# Fitting a minibinder to a Helicobacter adenylyltransferase

A site that mixes hydrophobic side chains with charges and exposed backbone poses a double problem: a binder must cover the nonpolar surface without burying polar groups unpaired. This site, built largely from loops, belonged to a probable nicotinate-nucleotide adenylyltransferase from an unclassified Helicobacter.

Target sequence: MKLAIYGGSFDPPHIAHLQIIQTALENLEIDRLIVIVAYQNPFKKPCLFEANKRYEWMKQLNKNLAKVEVSDIEILQKKPIPSIESVLNIQNHFHPKKIFFILGEDNLISLPKWHRYNELKNLVEFVLIEREGYNQNDENQNLYKLSLPYLRYKISSTQIRQKLSLNELPEDLPDEIRAEVLQSYKEFY

Starting binder, 90 residues: MLSREEVLEYMYELFEAVGDNEELRDYIIIFFSIIMDDDSDNVYDLSPFLQFRDLAVKHEKLYKALRKFLKENGFDAMLEMLEEKKEEEQ

Computed backbone of the complex, before any changes:
Amino acid sequence: MKLAIYGGSFDPPHIAHLQIIQTALENLEIDRLIVIVAYQNPFKKPCLFEANKRYEWMKQLNKNLAKVEVSDIEILQKKPIPSIESVLNIQNHFHPKKIFFILGEDNLISLPKWHRYNELKNLVEFVLIEREGYNQNDENQNLYKLSLPYLRYKISSTQIRQKLSLNELPEDLPDEIRAEVLQSYKEFY
Amino acid sequence: MLSREEVLEYMYELFEAVGDNEELRDYIIIFFSIIMDDDSDNVYDLSPFLQFRDLAVKHEKLYKALRKFLKENGFDAMLEMLEEKKEEEQ
């Protein structure tokens, strides 16, 4: 069994998240993709949306993809889980032949300082999701690069949240969750 | 949200606090790179920030500058983690 792990805040989920998932399924020859919804990153401002809502939205968006499992493991523990611990838990549960660990370019600067990085580096093959315009200079020898075919717009959760704060319709919200995201925002803001 | 100019001003304050200490300057760069980052599609590992916290509580000038930044900008969870660690060092 070959697995991929893809973690994020998904605050809220957007079209680029879905493109990354689809691209990983098409290109990594994996039997399962485990999507881990982050509880809260204490090094950033609090998420706009509650963790359980972000989790349910990701589940809804991926419900028809048999290979995708959306995990609430961080949410249930109510704290971030070091990447090495998540990988070890997945190893013990699934006994995979290979684990791909999907990350964006913005994590490269801190990656060598991750807890037990040298051990983690031997347990997974890191998969870098490249966005158009990013520099590919990287010193990590275990990176497998996976390019999005074409991303016409720079889609981000931050841009969606900014549009919500301006009472603008964020076009990059997937249709399946748009009404619930808008309703959830209005209830609190 | 902090502007790029505001971030650079805070980075300068923290750099002044640590002087020529290259290790601490590296952590300051990493710290601000992550907090200015868009909501990424990746899981962030806490270890770099926990190590930065652990070093900062042992460096009085850095601790004061970092605490000021966290408090002024509403990083309540990280501020709590910093203060808890400071108490452990006493």
């Amino acid at each position: 069994m070959k697995l991929a792990i893809y973690g994020g805040s998904f605050d809220p989920p957007h079209i680029a998240h879905l493109q990354i998932i689809q691209t990983a399924l098409e290109n990594l020859e994996i039997d399962r993709l485990i999507v881990i919804v982050a509880y809260q990153n204490p090094f950033k401002k609090p998420c706009l949306f509650e963790a359980n809502k972000r989790y349910e939205w990701m589940k809804q968006l991926n419900k028809n993809l048999a290979k995708v499992e959306v995990s609430d493991i961080e949410i249930l523990q109510k704290k971030p889980i070091p990447s090495i611990e998540s990988v070890l838990n997945i190893q013990n549960h699934f006994h995979p032949k290979k684990i791909f660990f999907i990350l964006g370019e913005d994590n490269l600067i801190s990656l060598p300082k991750w807890h037990r990085y040298n051990e983690l580096k031997n347990l997974v093959e890191f998969v870098l999701i490249e966005r158009e315009g990013y520099n590919q200079n990287d010193e990590n020898q275990n990176l497998y690069k996976l390019s999005l075919p074409y991303l016409r717009y720079k889609i981000s959760s931050t841009q969606i949240r900014q549009k919500l704060s301006l009472n603008e319709l964020p076009e990059d919200l997937p249709d399946e969750i748009r009404a619930e995201v808008l309703q959830s925002y209005k209830e609190f803001y | 949200m902090l502007s790029r100019e505001e971030v650079l001003e805070y980075m300068y304050e923290l750099f002044e606090a640590v002087g020529d200490n290259e290790e601490l300057r590296d952590y300051i760069i990493i710290f601000f790179s992550i907090i200015m980052d868009d909501d990424s599609d990746n899981v962030y590992d806490l270890s770099p920030f926990l190590q930065f916290r652990d070093l900062a509580v042992k460096h009085e000038k850095l601790y004061k500058a970092l605490r000021k930044f966290l408090k002024e900008n509403g990083f309540d969870a990280m501020l709590e983690m910093l203060e808890e660690k400071k108490e452990e060092e006493q």

Every structure and every effect on binding described here was computed, not measured. Each step altered the best design so far, and only changes bringing a predicted gain were carried forward.

## Helix 3, helix 2 and the loops

Step 1 combined p.Tyr44His and p.Leu46Met in helix 3, leaving predicted binding about the same. Tyr44 had hydrogen-bonded to target Asp106, whereas histidine only grazed the target. Methionine kept leucine's packing against target Pro42 and Pro80 but lost Phe43.

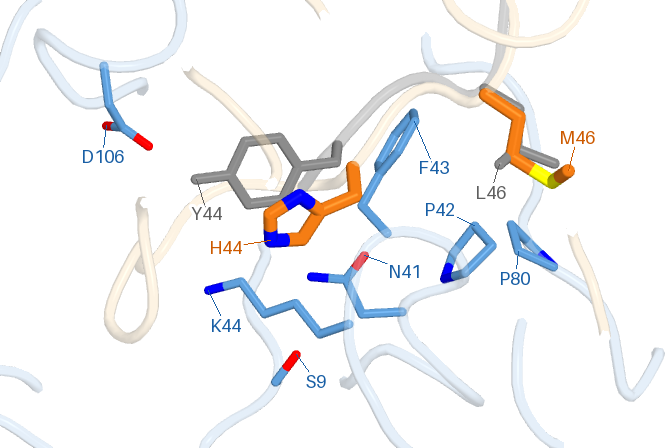
Changes p.Tyr44His and p.Leu46Met near target Pro42, Pro80 and Asp106, with old side chains gray, new ones orange and target residues blue. The close-ups each come from a single predicted structure, whose polar contacts are dashed; the text goes by what most predictions agree on, which may be fewer bonds.

Step 2, p.Tyr44Phe alone, made no appreciable difference to the modelled interaction. Without its hydroxyl, the ring lost the bond to target Asp106 and lay against Gly7 and Ile36. That bond appeared dispensable.

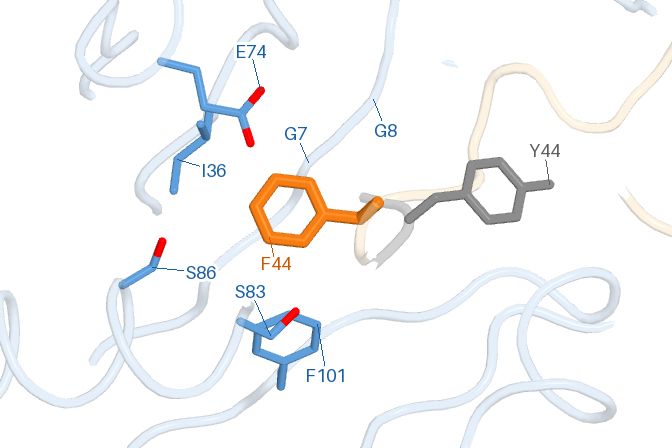
Change p.Tyr44Phe with target Gly7, Ile36 and Phe101.

In step 3, p.Tyr27Trp in helix 2 gave a predicted loss. Both rings rested on target Lys113, and contacts were even added elsewhere, so the contacts did not explain the result.

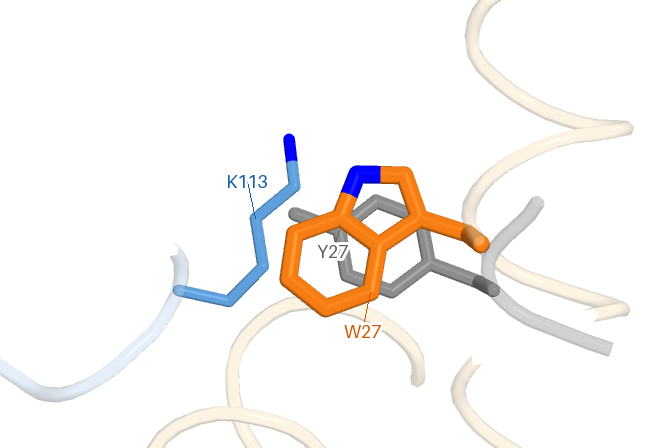
Change p.Tyr27Trp beside target Lys113.

Step 4 placed p.Asp41Ala in the loop before helix 3, and predicted binding held level. The carboxylate's hydrogen bond to target His17 disappeared, and alanine made only glancing contacts. A new backbone hydrogen bond from binder Ser40 to target Tyr6 may have compensated.

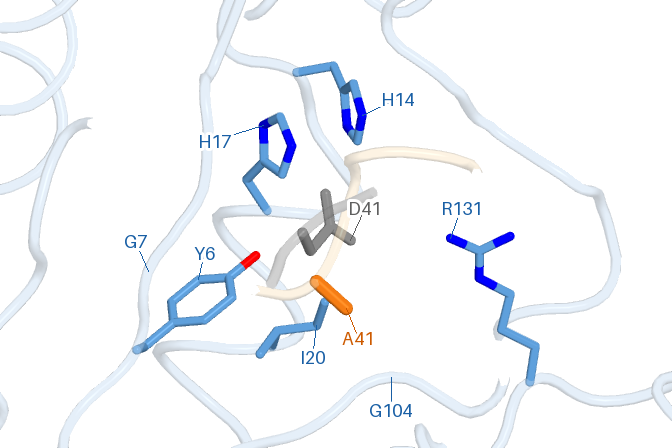
Change p.Asp41Ala among target Tyr6, His17 and Ile20.

Step 5 paired the loop changes p.Asp39Leu and p.Phe75Tyr, with neither a predicted gain nor a loss. Asp39 had hardly reached the target, while leucine leaned on target Arg131. Tyr75 preserved the packing on target Phe43 and Lys44, but binder Asp41 let go of target His17.

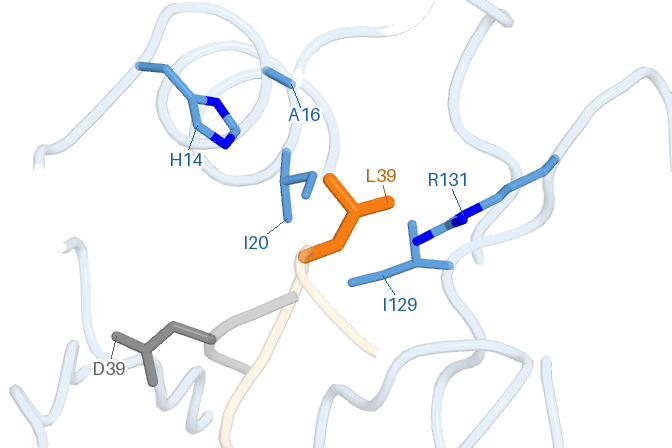
Change p.Asp39Leu near target His14 and Arg131, with the old binder laid onto the new pose.

Step 6, p.Tyr44Arg with p.Ser47Val in helix 3, produced a large predicted loss. The variant could not be placed reliably. Ser47 had nestled against target Trp114 and His115, hydrogen-bonding to the latter's backbone. Branched, nonpolar valine may have suited that spot poorly, although the new charge at binder position 44 could also have been responsible.

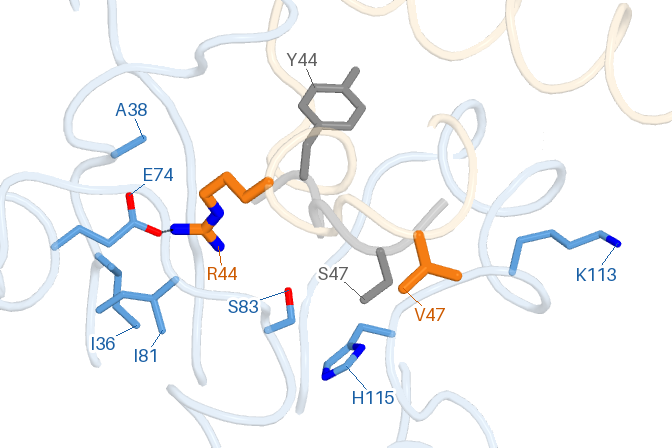
Changes p.Tyr44Arg and p.Ser47Val with target Glu74, Ser83 and His115.

With p.Phe49Trp in helix 3, step 7 left the modelled interaction essentially unchanged. The larger ring covered target Phe43 as phenylalanine had, suggesting that there was room for extra bulk but little use for it.

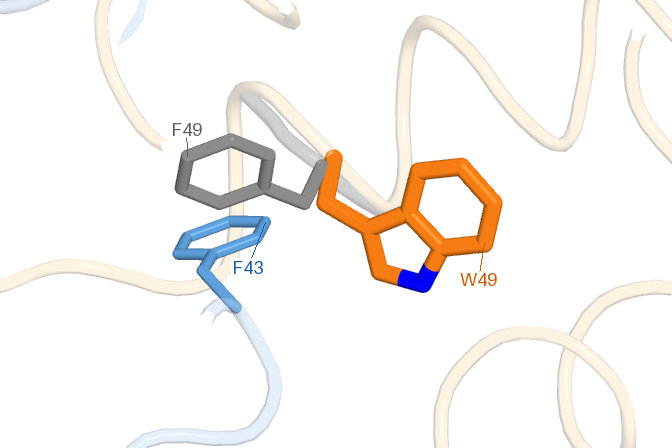
Change p.Phe49Trp beside target Phe43.

Step 8 introduced p.Ser33Ile in helix 2, and the design was predicted to bind more weakly. Either residue touched target Ile109, but the backbone hydrogen bond between binder Val43 and target Gly7 was among the contacts lost elsewhere. The bulkier side chain may have shifted the binder's seating.

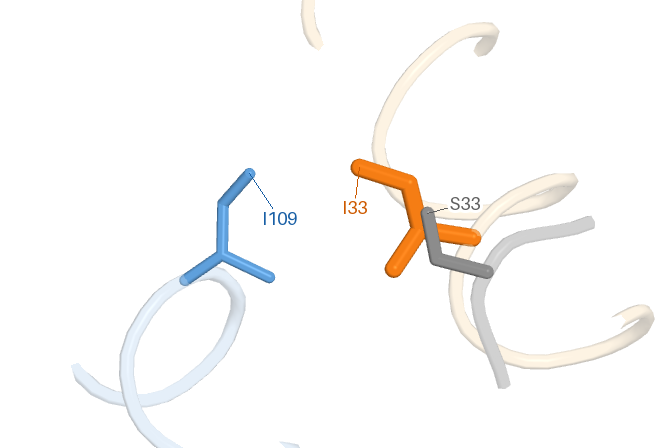
Change p.Ser33Ile beside target Ile109.

In step 9, the loop changes p.Val43Pro and p.Phe75Tyr were neutral in the prediction. Proline, which has no backbone NH, lost valine's hydrogen bond to target Gly7 but packed against Gly7 and Phe101. Tyr75 moved to target Lys45, and a new salt bridge between binder Asp38 and target Arg161 perhaps offset the losses.

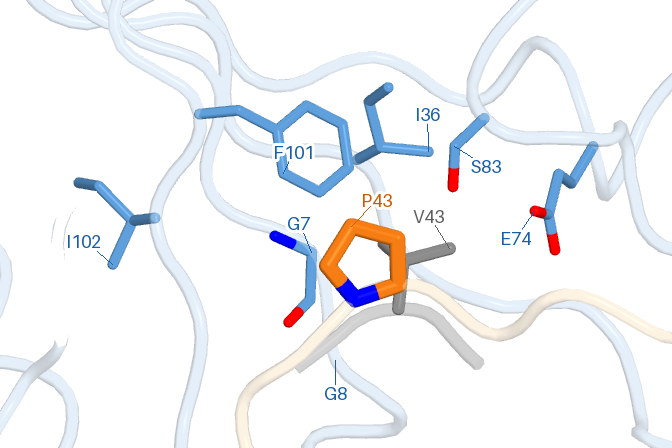
Change p.Val43Pro with target Gly7, Gly8 and Phe101.

Step 10 joined p.Asp39Tyr in the loop to p.Ser47Ile in helix 3, and the modelled interaction became much weaker. No trustworthy arrangement emerged. Asp39 had been peripheral, whereas Ser47 had sat against target Trp114 and His115. As in step 6, suspicion fell on a branched hydrophobe at binder position 47, though neither step isolated it.

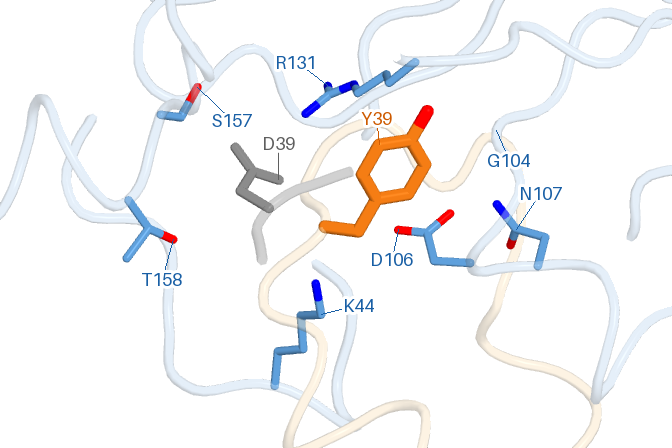
Change p.Asp39Tyr near target Lys44, Arg131 and Thr158, with the variant laid onto the earlier design's pose.

## Around target Lys113, Lys44 and His17

Step 11, p.Pro48Phe in helix 3, brought a large predicted gain and became the best design so far. Proline had contacted target Ser110, Lys113 and Trp114. Phenylalanine kept the first two and reached target Phe43 instead of Trp114, while binder Leu46 added packing on target Ile81. The ring probably helped by bridging separate stretches of the target with a broad nonpolar face.

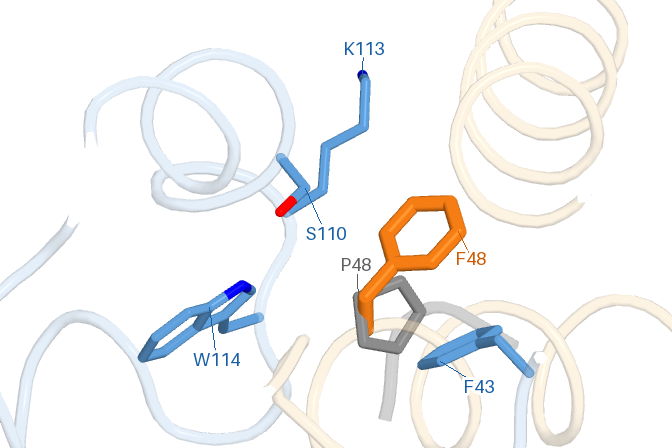
Change p.Pro48Phe among target Phe43, Ser110, Lys113 and Trp114.

Step 12 applied p.Asp45Gln and p.Phe48Glu to that helix, at a large predicted loss. The binder's placement became uncertain. Asp45 had hydrogen-bonded to target Ser83 and Asn107, and glutamate put a charge where the ring had met target Phe43. Either disturbance could have mattered.

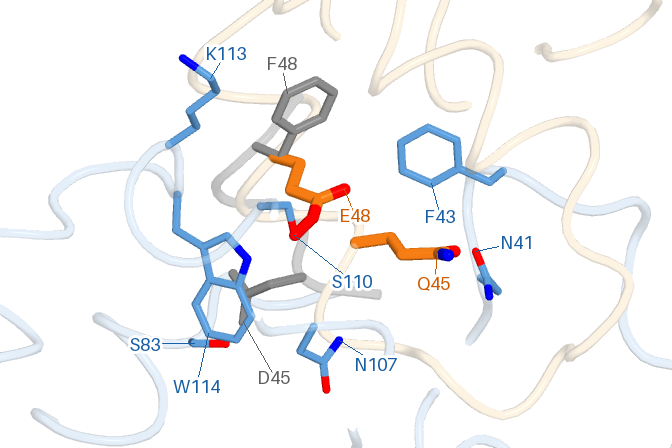
Changes p.Asp45Gln and p.Phe48Glu with target Phe43, Ser83 and Lys113.

The variant in step 13, with p.Met1Trp at the N-terminus and p.Tyr27Gln in helix 2, was predicted to bind far more weakly. Tryptophan lay on target Lys44 and Lys45, where methionine had only brushed Lys45, but glutamine nearly lost contact with target Lys113. Together with step 3, this suggested that tyrosine fitted that lysine particularly well, although Trp1 may have contributed to the loss.

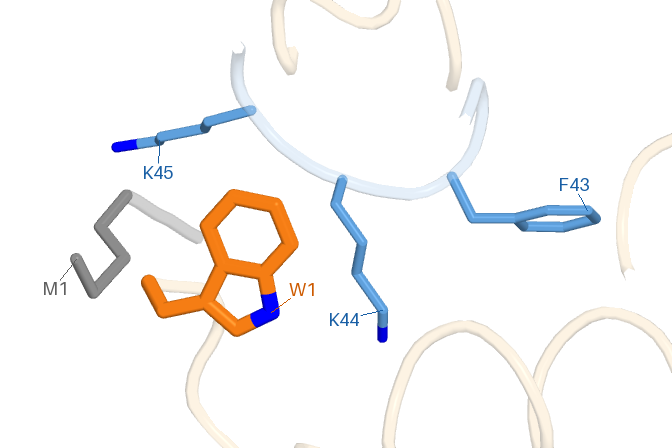
Change p.Met1Trp near target Phe43, Lys44 and Lys45.

Step 14 combined p.Asp41Asn in the loop with p.Phe48Ile in helix 3, and the modelled interaction weakened sharply. There was no dependable structure to inspect. Asp41 had hydrogen-bonded to target His14 and His17, yet alanine had been tolerated there in the starting design. Losing the ring against target Phe43 therefore seemed the likelier cause, though this remained unproven.

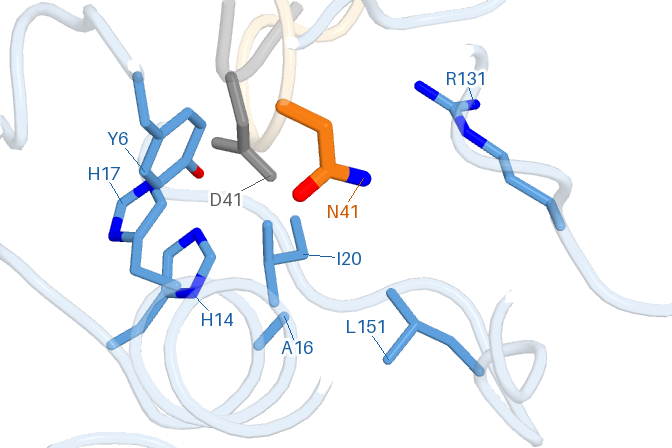
Change p.Asp41Asn with target His14, His17 and Arg131.

## Around target Ser83 and Phe43

In step 15, the loop changes p.Val43Arg and p.Phe75Trp yielded a predicted gain, and both were carried forward. Arginine kept valine's contact with target Gly8, gave up a backbone hydrogen bond to Asn107, and formed a salt bridge with Glu74 and a hydrogen bond to Ser83. Trp75 covered target Phe43 and Lys44 as before. The new polar contacts pointed to arginine's reach and charge, but neither change was tested alone.

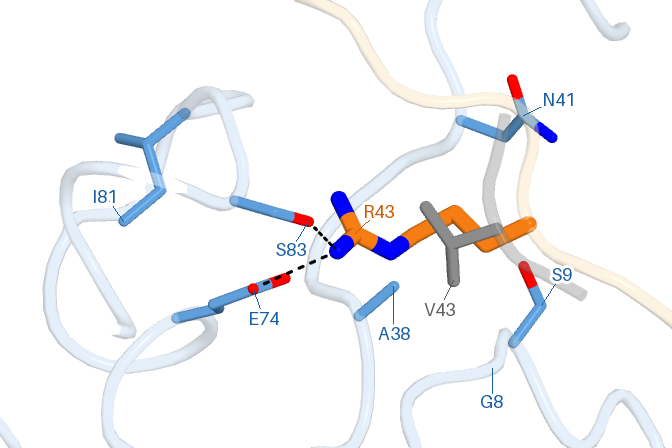
Change p.Val43Arg with target Gly8, Glu74 and Ser83.

Step 16 made p.Ser47Asn in helix 3 and the loop reversion p.Trp75Phe; the design was predicted to bind more tightly, and both were kept. Asparagine retained serine's packing on target Trp114 and backbone bond to His115, and added hydrogen bonds to target Ser83, which binder Arg43 released. Phe75 touched target Phe43 but no longer Lys44, and binder Tyr44 settled against target Phe101 and Leu103. An amide plausibly supplied polar pairing that valine and isoleucine could not, though the reversion may have shared the credit.

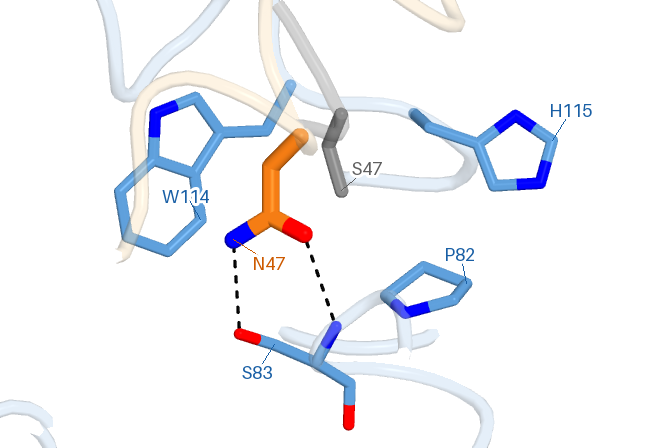
Change p.Ser47Asn among target Pro82, Ser83, Trp114 and His115.

## The whole interface

The best design overall came from step 16. It carried p.Val43Arg, p.Ser47Asn and p.Pro48Phe, with a confidently modelled interface and a large predicted gain over the start.

Final binder: MLSREEVLEYMYELFEAVGDNEELRDYIIIFFSIIMDDDSDNRYDLNFFLQFRDLAVKHEKLYKALRKFLKENGFDAMLEMLEEKKEEEQ

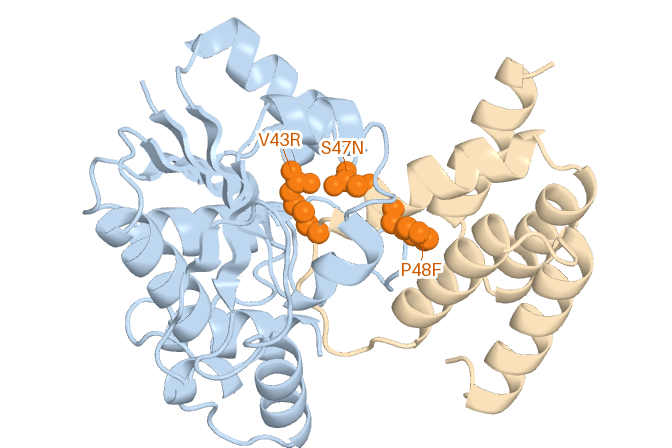
The final complex, with the target pale blue, the binder pale orange and side chains that differ from the start as orange spheres.

The predictions most clearly favored phenylalanine at binder position 48, which finally rested on target Ser110 and Lys113, without the Phe43 contact it first made. On the evidence of paired changes, they also favored a long cationic side chain at 43, facing target Glu74, and a compact polar amide at 47, facing target Ser83. Tyrosine was preferred at 27, against target Lys113. Nonpolar binder residues, including Leu46, Phe49, Phe75 and Met78, covered the target's Pro42–Phe43 patch, and positions 44, 49 and 75 tolerated other aromatic rings.

The predictions argued against tryptophan at binder position 27 and isoleucine at 33. Less certainly, because each came with another change, they disfavored branched hydrophobes at 47, glutamine at 27, and glutamate or isoleucine in place of the ring at 48.